# Nanobody design against a lactococcin 972 family bacteriocin

Target sequence: MKIKTLVAAAVVGVAALMPSASQAATAATGGFYWSPDGGAQSASLNDPRSGHCYTLRGTHPPFYAMNATDRTARYYSSAGCSGYRGSVAPGMSGNVTRYVKFG

Starting nanobody, numbered sequentially along the chain: QVQLVEYGGGSVQAGGYLRLSCVASGSISSFKFLGWYRQAPGKERELVASITSRGATLYADSVKGRFTISRDNAKNTVYLQMNSLKPEDTAVYYCAAGNNNPFDLDYWGQGTQVTVSS

The two are predicted to dock like this:
């Protein structure tokens, strides 16, 4: 009585499921505040995403701003954050252009 | 109700220093923003310095490097250390507190006069 064993490659269709969901975004912690119209109104970004280019709303750039986040706020001359102009360090304030990136 | 009282105003010669303090009724830890404003004769009130609950600071360009804002939540007190004073720093200085807008705070003190002579 001889039963020969065939090598069956069991294809385990669930070897490792990579999560296809997006990774959690890396974000700064804290608020970035500015004066959009040069007056008493304020606008804010809370916990802004690192590396994302923000277009600040307002009618009177450069905007006076407070960087109350834990990341450097870099500001640029052009949409999409090209043409680096300067930065506002964490905990500092200064005048920024319309286009700002954190990190 | 919140009451803010300023202390430490006075007259000094140029190059001198003063320390203003502002004592709050109630806890200053409940305010997101604290600040110091000043108003010189014939001018609009202007922000001098602001501090958030997390310790971030903002200074007017005219005082940066010379003035320091700080807070002591245990003493319900906010401070303005003013060094290297100039005649153009002459103004009434107001303590203020709020939760909504670091550029326009809701509660003000009575003000204290600072006079800097040549």
């Amino acid at each position: 009585m001889k039963i020969k064993t065939l090598v069956a490659a069991a294809v385990v269709g669930v070897a490792a499921l990579m999560p296809s969901a997006s990774q959690a975004a890396t974000a700064a912690t804290g608020g970035f505040y500015w004066s959009p119209d040069g007056g008493a109104q304020s606008a804010s970004l809370n916990d802004p995403r690192s590396g994302h280019c923000y277009t600040l709303r307002g009618t009177h750039p450069p905007f006076y701003a407070m960087n109350a986040t834990d990341r450097t706020a870099r500001y640029y001359s052009s949409a999409g954050c090209s043409g680096y102009r300067g930065s506002v360090a964490p905990g500092m304030s200064g005048n920024v252009t319309r286009y700002v990136k954190f990190g | 109700q919140v009451q803010l009282v300023e202390y430490g105003g006075g007259s000094v010669q140029a190059g001198g220093y003063l320390r203003l303090s502002c004592v709050a009724s109630g806890s200053i830890s409940s305010f997101k923003f604290l600040g110091w404003y000043r108003q010189a004769p014939g001018k609009e009130r202007e922000l001098v310095a602001s501090i958030t609950s997390r310790g971030a600071t903002l200074y007017a360009d005219s005082v940066k490097g010379r003035f320091t804002i700080s807070r002591d939540n245990a003493k319900n007190t906010v401070y303005l250390q003013m060094n290297s004073l100039k005649p153009e720093d002459t103004a009434v200085y107001y303590c203020a507190a709020g939760n909504n807008n670091p550029f326009d705070l809701d509660y003000w003190g009575q003000g204290t006069q600072v006079t800097v002579s040549s």

Every structure and binding outcome here is a prediction from a scored model of the interface, not a measurement.

## Step 1

Q: What happens on changing the binder's phenylalanine 33 to valine, in CDR1?

A: Predicted affinity is much lower than for the starting design, our first baseline. Phe33 packs against the target's Tyr33, whereas the valine variant has no reliable pose. A short, branched side chain probably cannot replace the broad aromatic face.

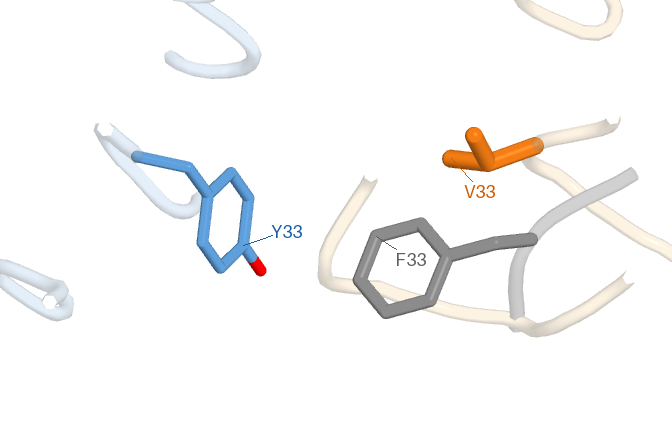
Phenylalanine 33 to valine beside target Tyr33, with the old side chain gray, the new one orange and target residues blue. Dashes in these pictures mark polar contacts in a single prediction; the text goes by what most predictions agree on, which may be fewer bonds.

## Step 2

Q: What about leucine 58 to glycine in CDR2, together with asparagine 100 to aspartate in CDR3?

A: The pair is predicted to bind far worse. Binder Leu58 rests on the target's Tyr64, Met66 and Ser93, while Asn100 only grazes target Ser42. The variant cannot be placed with confidence. Losing leucine's hydrophobic side chain is a plausible cause, but this step cannot separate the replacements.

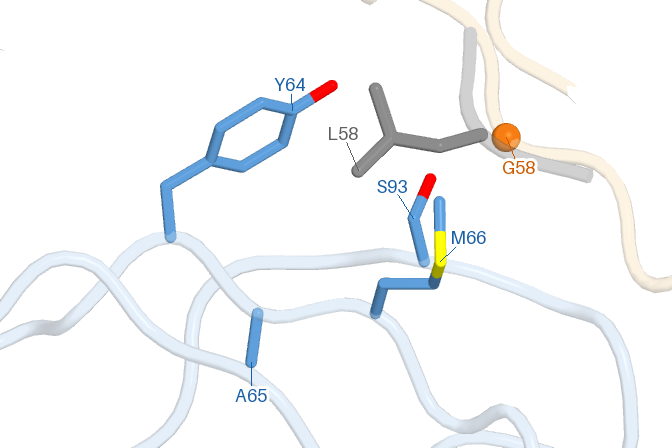
Leucine 58 to glycine, overlaid on the earlier pose, with target Tyr64, Ala65, Met66 and Ser93.

## Step 3

Q: How does asparagine 100 to glycine fare?

A: It is predicted to weaken binding greatly, and the pose becomes uncertain. The slight contact between binder Asn100 and target Ser42 hardly explains this. Glycine may make CDR3 too flexible to hold its shape.

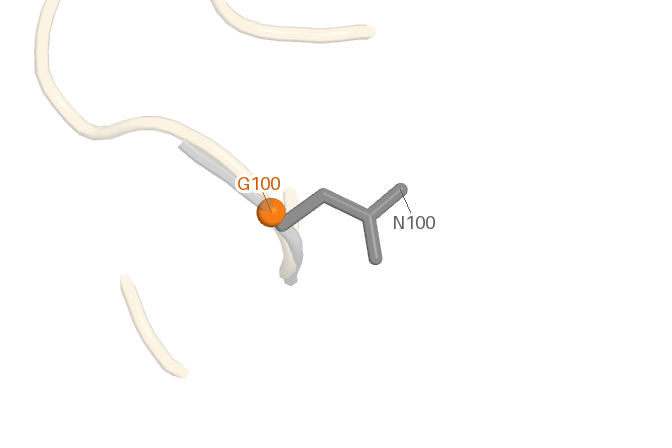
Asparagine 100 to glycine, overlaid on the earlier pose, with no target residue near enough to draw.

## Step 4

Q: What does leucine 58 to isoleucine do?

A: The variant is inferior by the score. No dependable pose replaces leucine's packing on target Tyr64, Met66 and Ser93. Isoleucine is equally large and similarly hydrophobic but branches nearer the backbone, so shape seems to matter here.

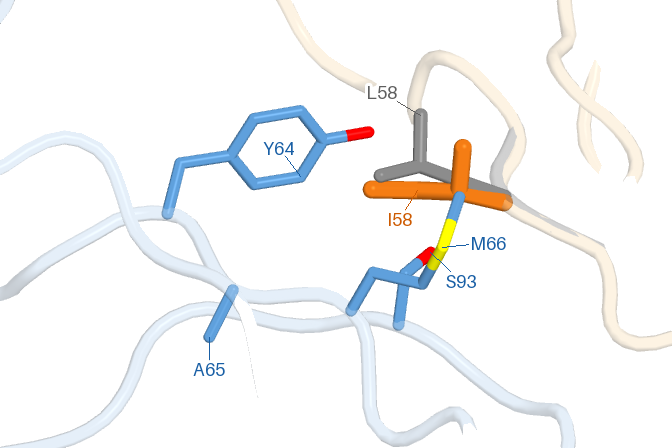
Leucine 58 to isoleucine, overlaid on the earlier pose, with target Tyr64, Ala65, Met66 and Ser93.

## Step 5

Q: What follows from serine 50 to threonine, in CDR2?

A: Predicted affinity is higher, and this becomes the baseline. Binder Ser50 only brushes target Met66, whereas Thr50 packs against it. Threonine keeps the hydroxyl and adds a methyl group, which likely suits methionine's nonpolar side chain.

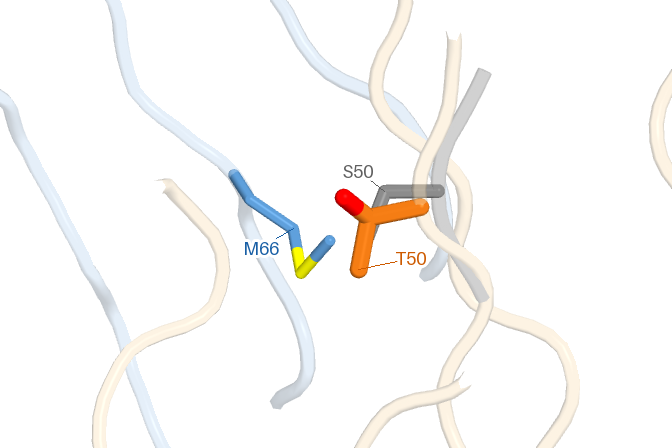
Serine 50 to threonine beside target Met66.

## Step 6

Q: What is the effect of leucine 58 to tryptophan?

A: The design is predicted to bind much worse. In the new baseline, Leu58 lies against target Tyr64 and Met66, but tryptophan yields no trustworthy pose. Its rigid double ring may be too bulky for the space.

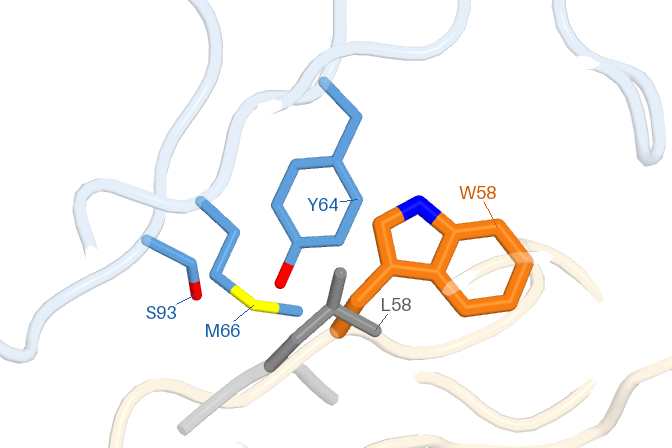
Leucine 58 to tryptophan with target Tyr64, Met66 and Ser93.

## Step 7

Q: And alanine 56 to glycine, in CDR2?

A: Predicted affinity falls sharply. Binder Ala56 nestles against the target's Met66, Ala68 and Gly91, and the glycine variant has no settled placement. Removing the methyl group probably costs close packing and may also loosen the loop.

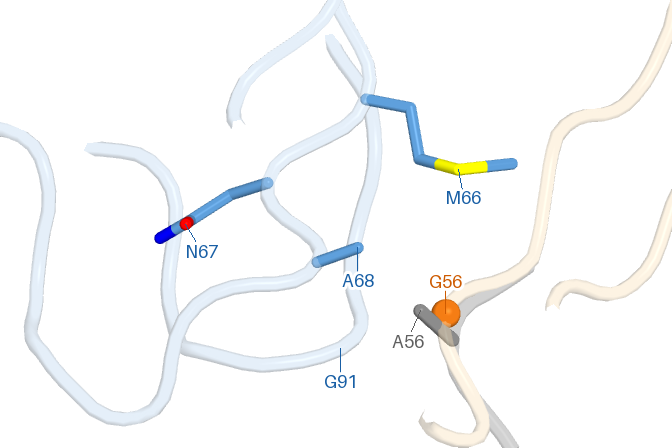
Alanine 56 to glycine, overlaid on the earlier pose, with target Met66, Asn67, Ala68 and Gly91.

## Step 8

Q: How does aspartate 104 to serine, in CDR3, compare?

A: It is superior by the score and is carried forward into the baseline. Binder Asp104 packs on target Ala40, which Ser104 scarcely reaches, so added contact does not explain the gain. Perhaps it helps to remove a charge from beside a nonpolar residue that cannot compensate it.

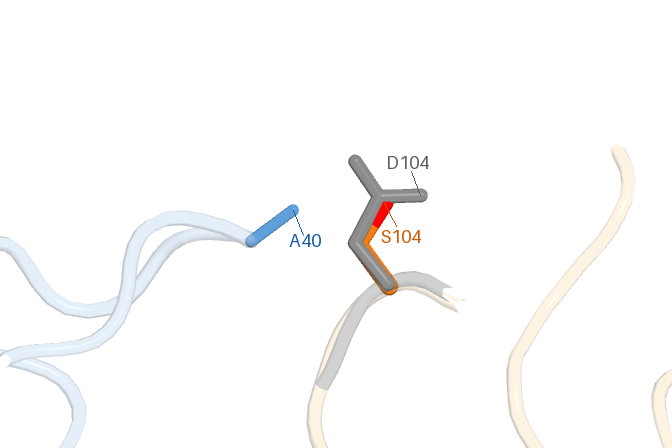
Aspartate 104 to serine beside target Ala40.

## Step 9

Q: What comes of tyrosine 59 to glycine, in CDR2?

A: Predicted affinity is about the same, and the baseline stays. Both residues hydrogen-bond to target Tyr64 through their backbone, which probably makes the ring dispensable. Elsewhere, binder Thr50 loses its packing on target Met66, and the binder's framework Lys64 loses its packing on target Tyr64, with no clear net cost.

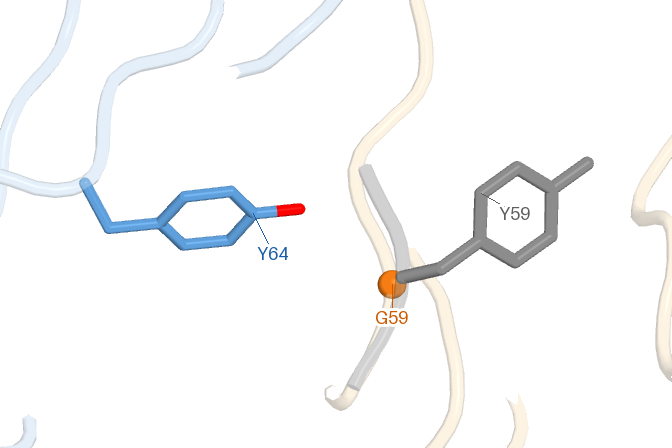
Tyrosine 59 to glycine beside target Tyr64.

## Step 10

Q: Where does leucine 58 to alanine lead?

A: It is predicted to weaken binding substantially. Leucine packs on target Tyr64 and Met66, while alanine touches Met66 and Gly91. Binder Lys64 also leaves target Tyr64, and binder Phe103 leaves target Ser35 and Ala40. The smaller side chain appears to let the nanobody shift, disturbing even CDR3.

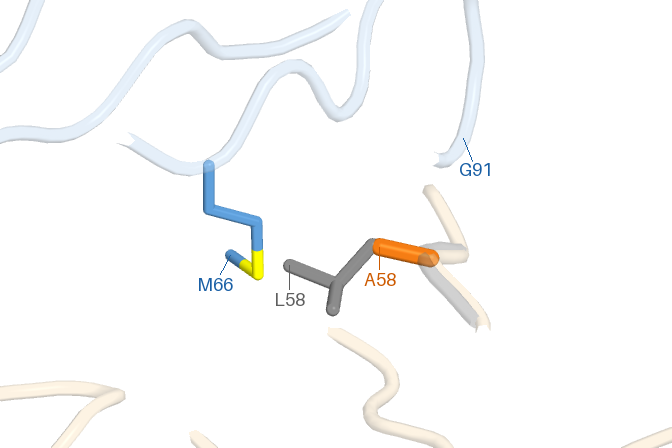
Leucine 58 to alanine, with the old binder overlaid on the new pose, beside target Met66 and Gly91.

## Step 11

Q: How about leucine 58 to lysine?

A: This variant is far inferior by the score and lacks a credible pose. Lysine would bring a flexible, charged side chain to target Tyr64 and Met66, a largely nonpolar patch that likely prefers compact, uncharged leucine.

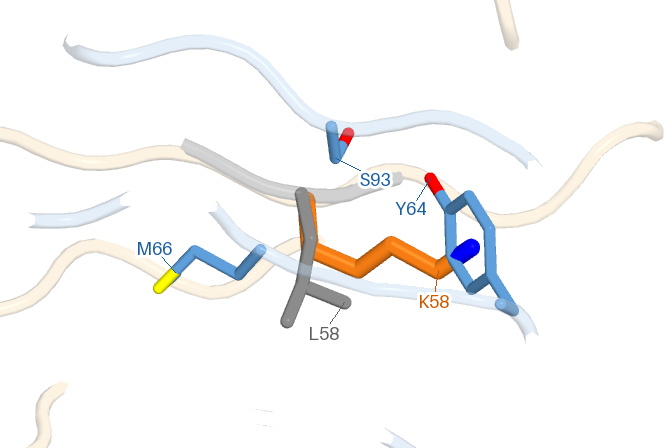
Leucine 58 to lysine, overlaid on the earlier pose, with target Tyr64, Met66 and Ser93.

## Step 12

Q: What results from asparagine 101 to methionine, in CDR3?

A: Predicted affinity is far lower. Binder Asn101 hydrogen-bonds to the backbone of target Ala40 and to Ser42, on which it also packs. Methionine gives no reliable pose, probably because its longer, nonpolar side chain cannot reproduce the amide's bonds.

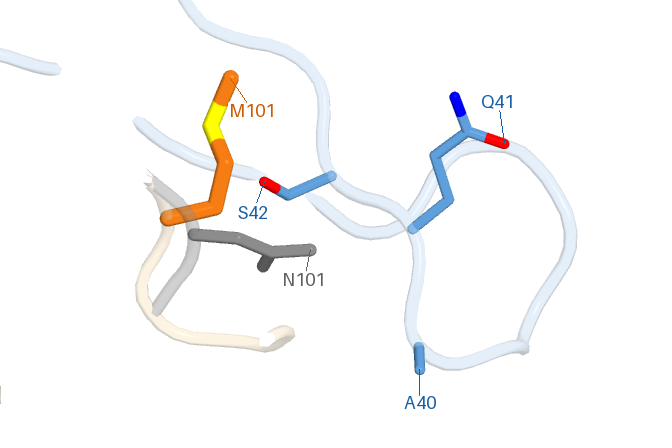
Asparagine 101 to methionine with target Ala40, Gln41 and Ser42.

## Step 13

Q: What does tyrosine 59 to leucine bring?

A: The design is roughly level by the score, so the baseline keeps tyrosine. The backbone hydrogen bond to target Tyr64 persists, although binder Asn101 stops packing on target Ser42. As with glycine, position 59 seems to contribute mainly through its backbone.

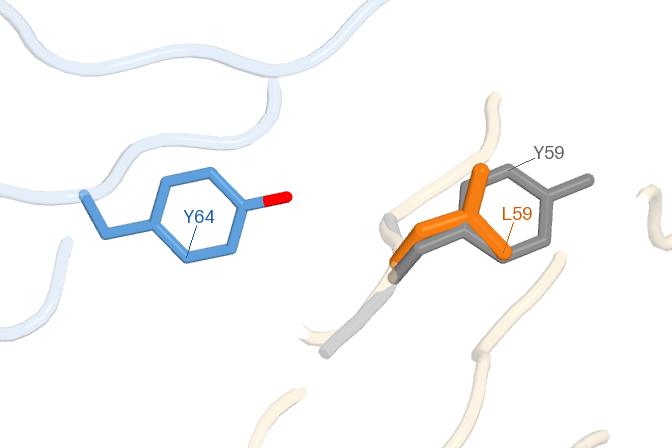
Tyrosine 59 to leucine beside target Tyr64.

## Step 14

Q: How does leucine 58 to tryptophan fare now that the baseline carries Ser104?

A: Again it is predicted to bind far worse. Leucine's packing on target Tyr64 and Met66 gives way to an uncertain pose, suggesting that the CDR3 replacement does nothing to accommodate the larger ring.

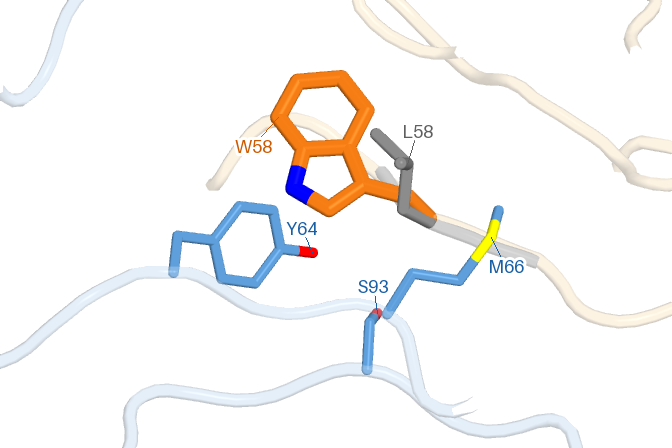
Leucine 58 to tryptophan, overlaid on the earlier pose, with target Tyr64, Met66 and Ser93.

## Step 15

Q: What happens with asparagine 101 to aspartate?

A: The replacement is predicted to weaken binding greatly. Asp101 packs on target Gln41 and Ser42 and hydrogen-bonds to Ser42, including its backbone, but asparagine's bond to the Ala40 backbone is gone. Binder Phe103 also loses target Ala40, while binder Ser104 gains it and Leu58 gains target Ser93.

Aspartate's charged side chain cannot donate a hydrogen bond as the amide does. Taken with methionine, this suggests that the site needs a neutral donor.

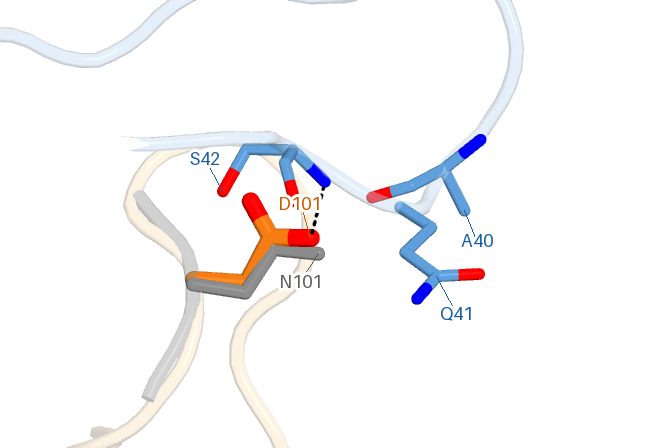
Asparagine 101 to aspartate with target Ala40, Gln41 and Ser42.

## Step 16

Q: What about threonine 57 to glutamate in CDR2, with proline 102 to tyrosine in CDR3?

A: Predicted affinity drops steeply, and no convincing pose remains. Binder Thr57 makes a backbone-to-backbone hydrogen bond with target Gly91 and another from its backbone to Ser93. Binder Pro102 packs on target Tyr33 and Met66. The added charge, or trading loop-stiffening proline for a large ring, could be responsible, but neither is tested alone.

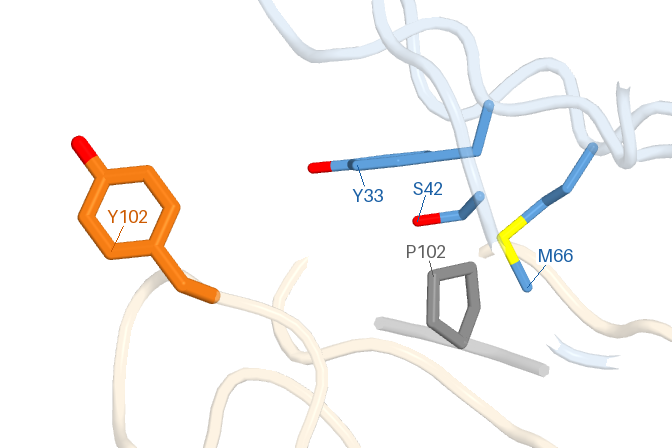
Proline 102 to tyrosine, overlaid on the earlier pose, with target Tyr33, Ser42 and Met66.

## Step 17

Q: And threonine 57 to valine, with phenylalanine 103 to arginine in CDR3?

A: The pair is much inferior by the score, with no dependable placement. Binder Phe103 packs across the target's Tyr33, Trp34, Ser35, Ala40, Ser42 and Tyr64, a partly aromatic surface that charged arginine may suit poorly. Valine could in principle keep Thr57's backbone bonds to target Gly91 and Ser93, but its effect cannot be separated out.

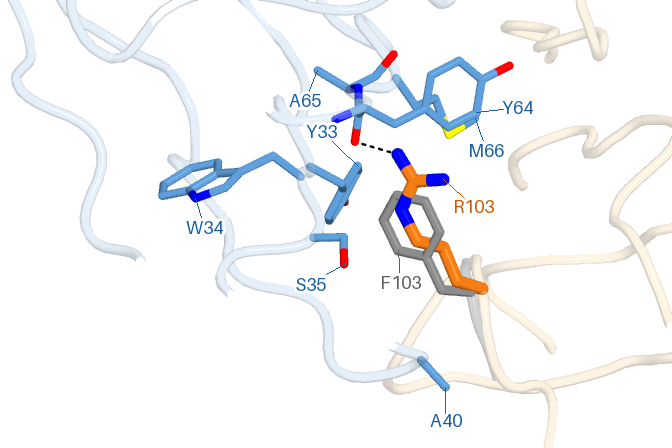
Phenylalanine 103 to arginine with target residues including Tyr33, Trp34, Ser35 and Tyr64.

## Step 18

Q: What follows from arginine 54 to glycine in CDR2, with asparagine 100 to aspartate?

A: Together they are predicted to strengthen binding, and both enter the baseline. Neither residue at binder position 54 contacts the target consistently. Asp100 grazes target Tyr33 as well as the Ser42 that Asn100 brushes. These contacts do not explain the gain, which might reflect loop shape or overall charge, and neither replacement can be credited alone. Aspartate's acceptance here does point to Gly58 as the likelier problem in step 2.

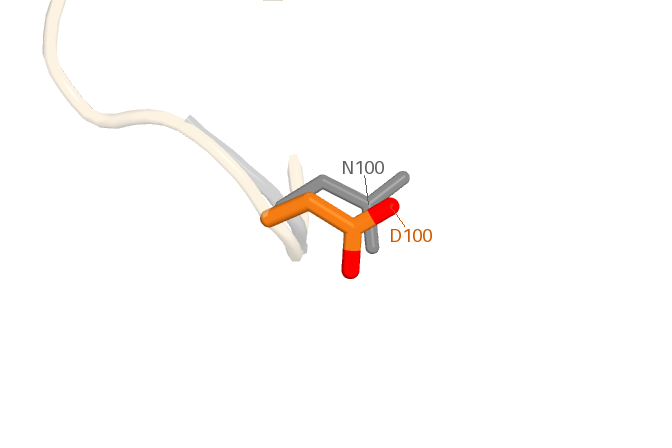
Asparagine 100 to aspartate, with no target residue near enough to draw.

## Step 19

Q: How does leucine 58 to isoleucine compare with this baseline?

A: It is predicted to bind worse, so leucine stays. Ile58 keeps the packing on target Tyr64 and Met66 and adds Ser93, while binder Lys64 loses target Tyr64. That loss also occurs in step 9 without clear cost, so a subtler mismatch of shape seems more likely.

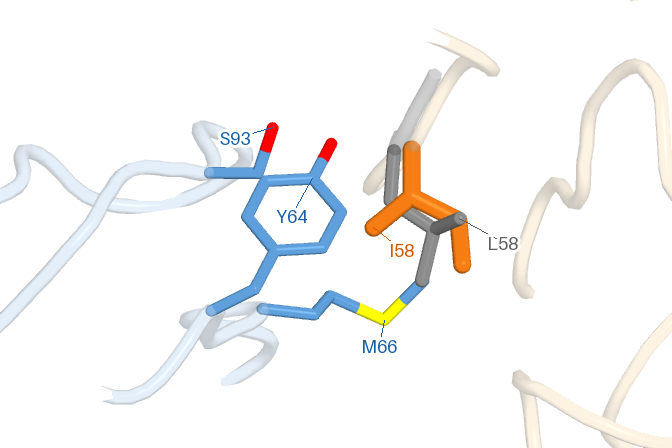
Leucine 58 to isoleucine with target Tyr64, Met66 and Ser93.

## The final design

The best design is the one from step 18, predicted to bind far better than the start, with a confidently modeled interface. It carries serine 50 to threonine, arginine 54 to glycine, asparagine 100 to aspartate and aspartate 104 to serine.

Final sequence: QVQLVEYGGGSVQAGGYLRLSCVASGSISSFKFLGWYRQAPGKERELVATITSGGATLYADSVKGRFTISRDNAKNTVYLQMNSLKPEDTAVYYCAAGNDNPFSLDYWGQGTQVTVSS

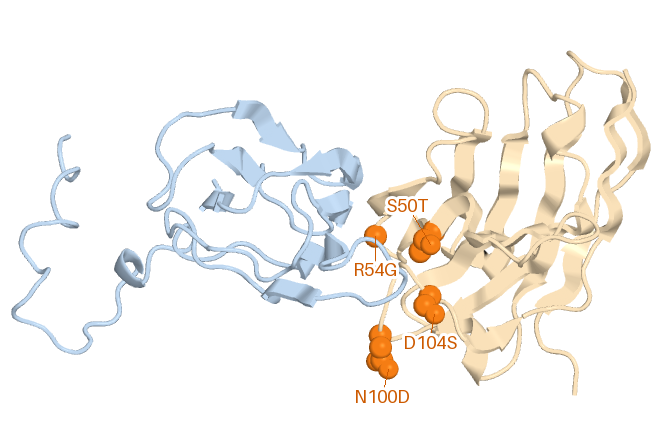
The final complex, with the target pale blue, the binder pale orange and side chains that differ from the start as orange spheres.

## What this target wants from a binder

The predictions favor close, nonpolar packing on the target's strands around Tyr33, Tyr64 and Met66. On the binder, that means aromatic Phe33, small Ala56, threonine rather than serine at 50, and leucine at 58, where smaller, bulkier, charged and differently branched replacements all score lower. Thr52, Pro102 and Phe103 add to this packing, though none is tested alone.

Hydrogen bonds complete the modeled interface. Binder positions 57 and 59 use their backbones, and 59 tolerates very different side chains. At the target's Ala40–Ser42 loop, the predictions favor the neutral amide of binder Asn101, with serine rather than aspartate at 104. Gly54 and Asp100 are favored as a pair.

The models argue against shrinking Phe33, placing glycine at 56 or 100, giving up Leu58, or exchanging Asn101 for a nonpolar or acidic residue.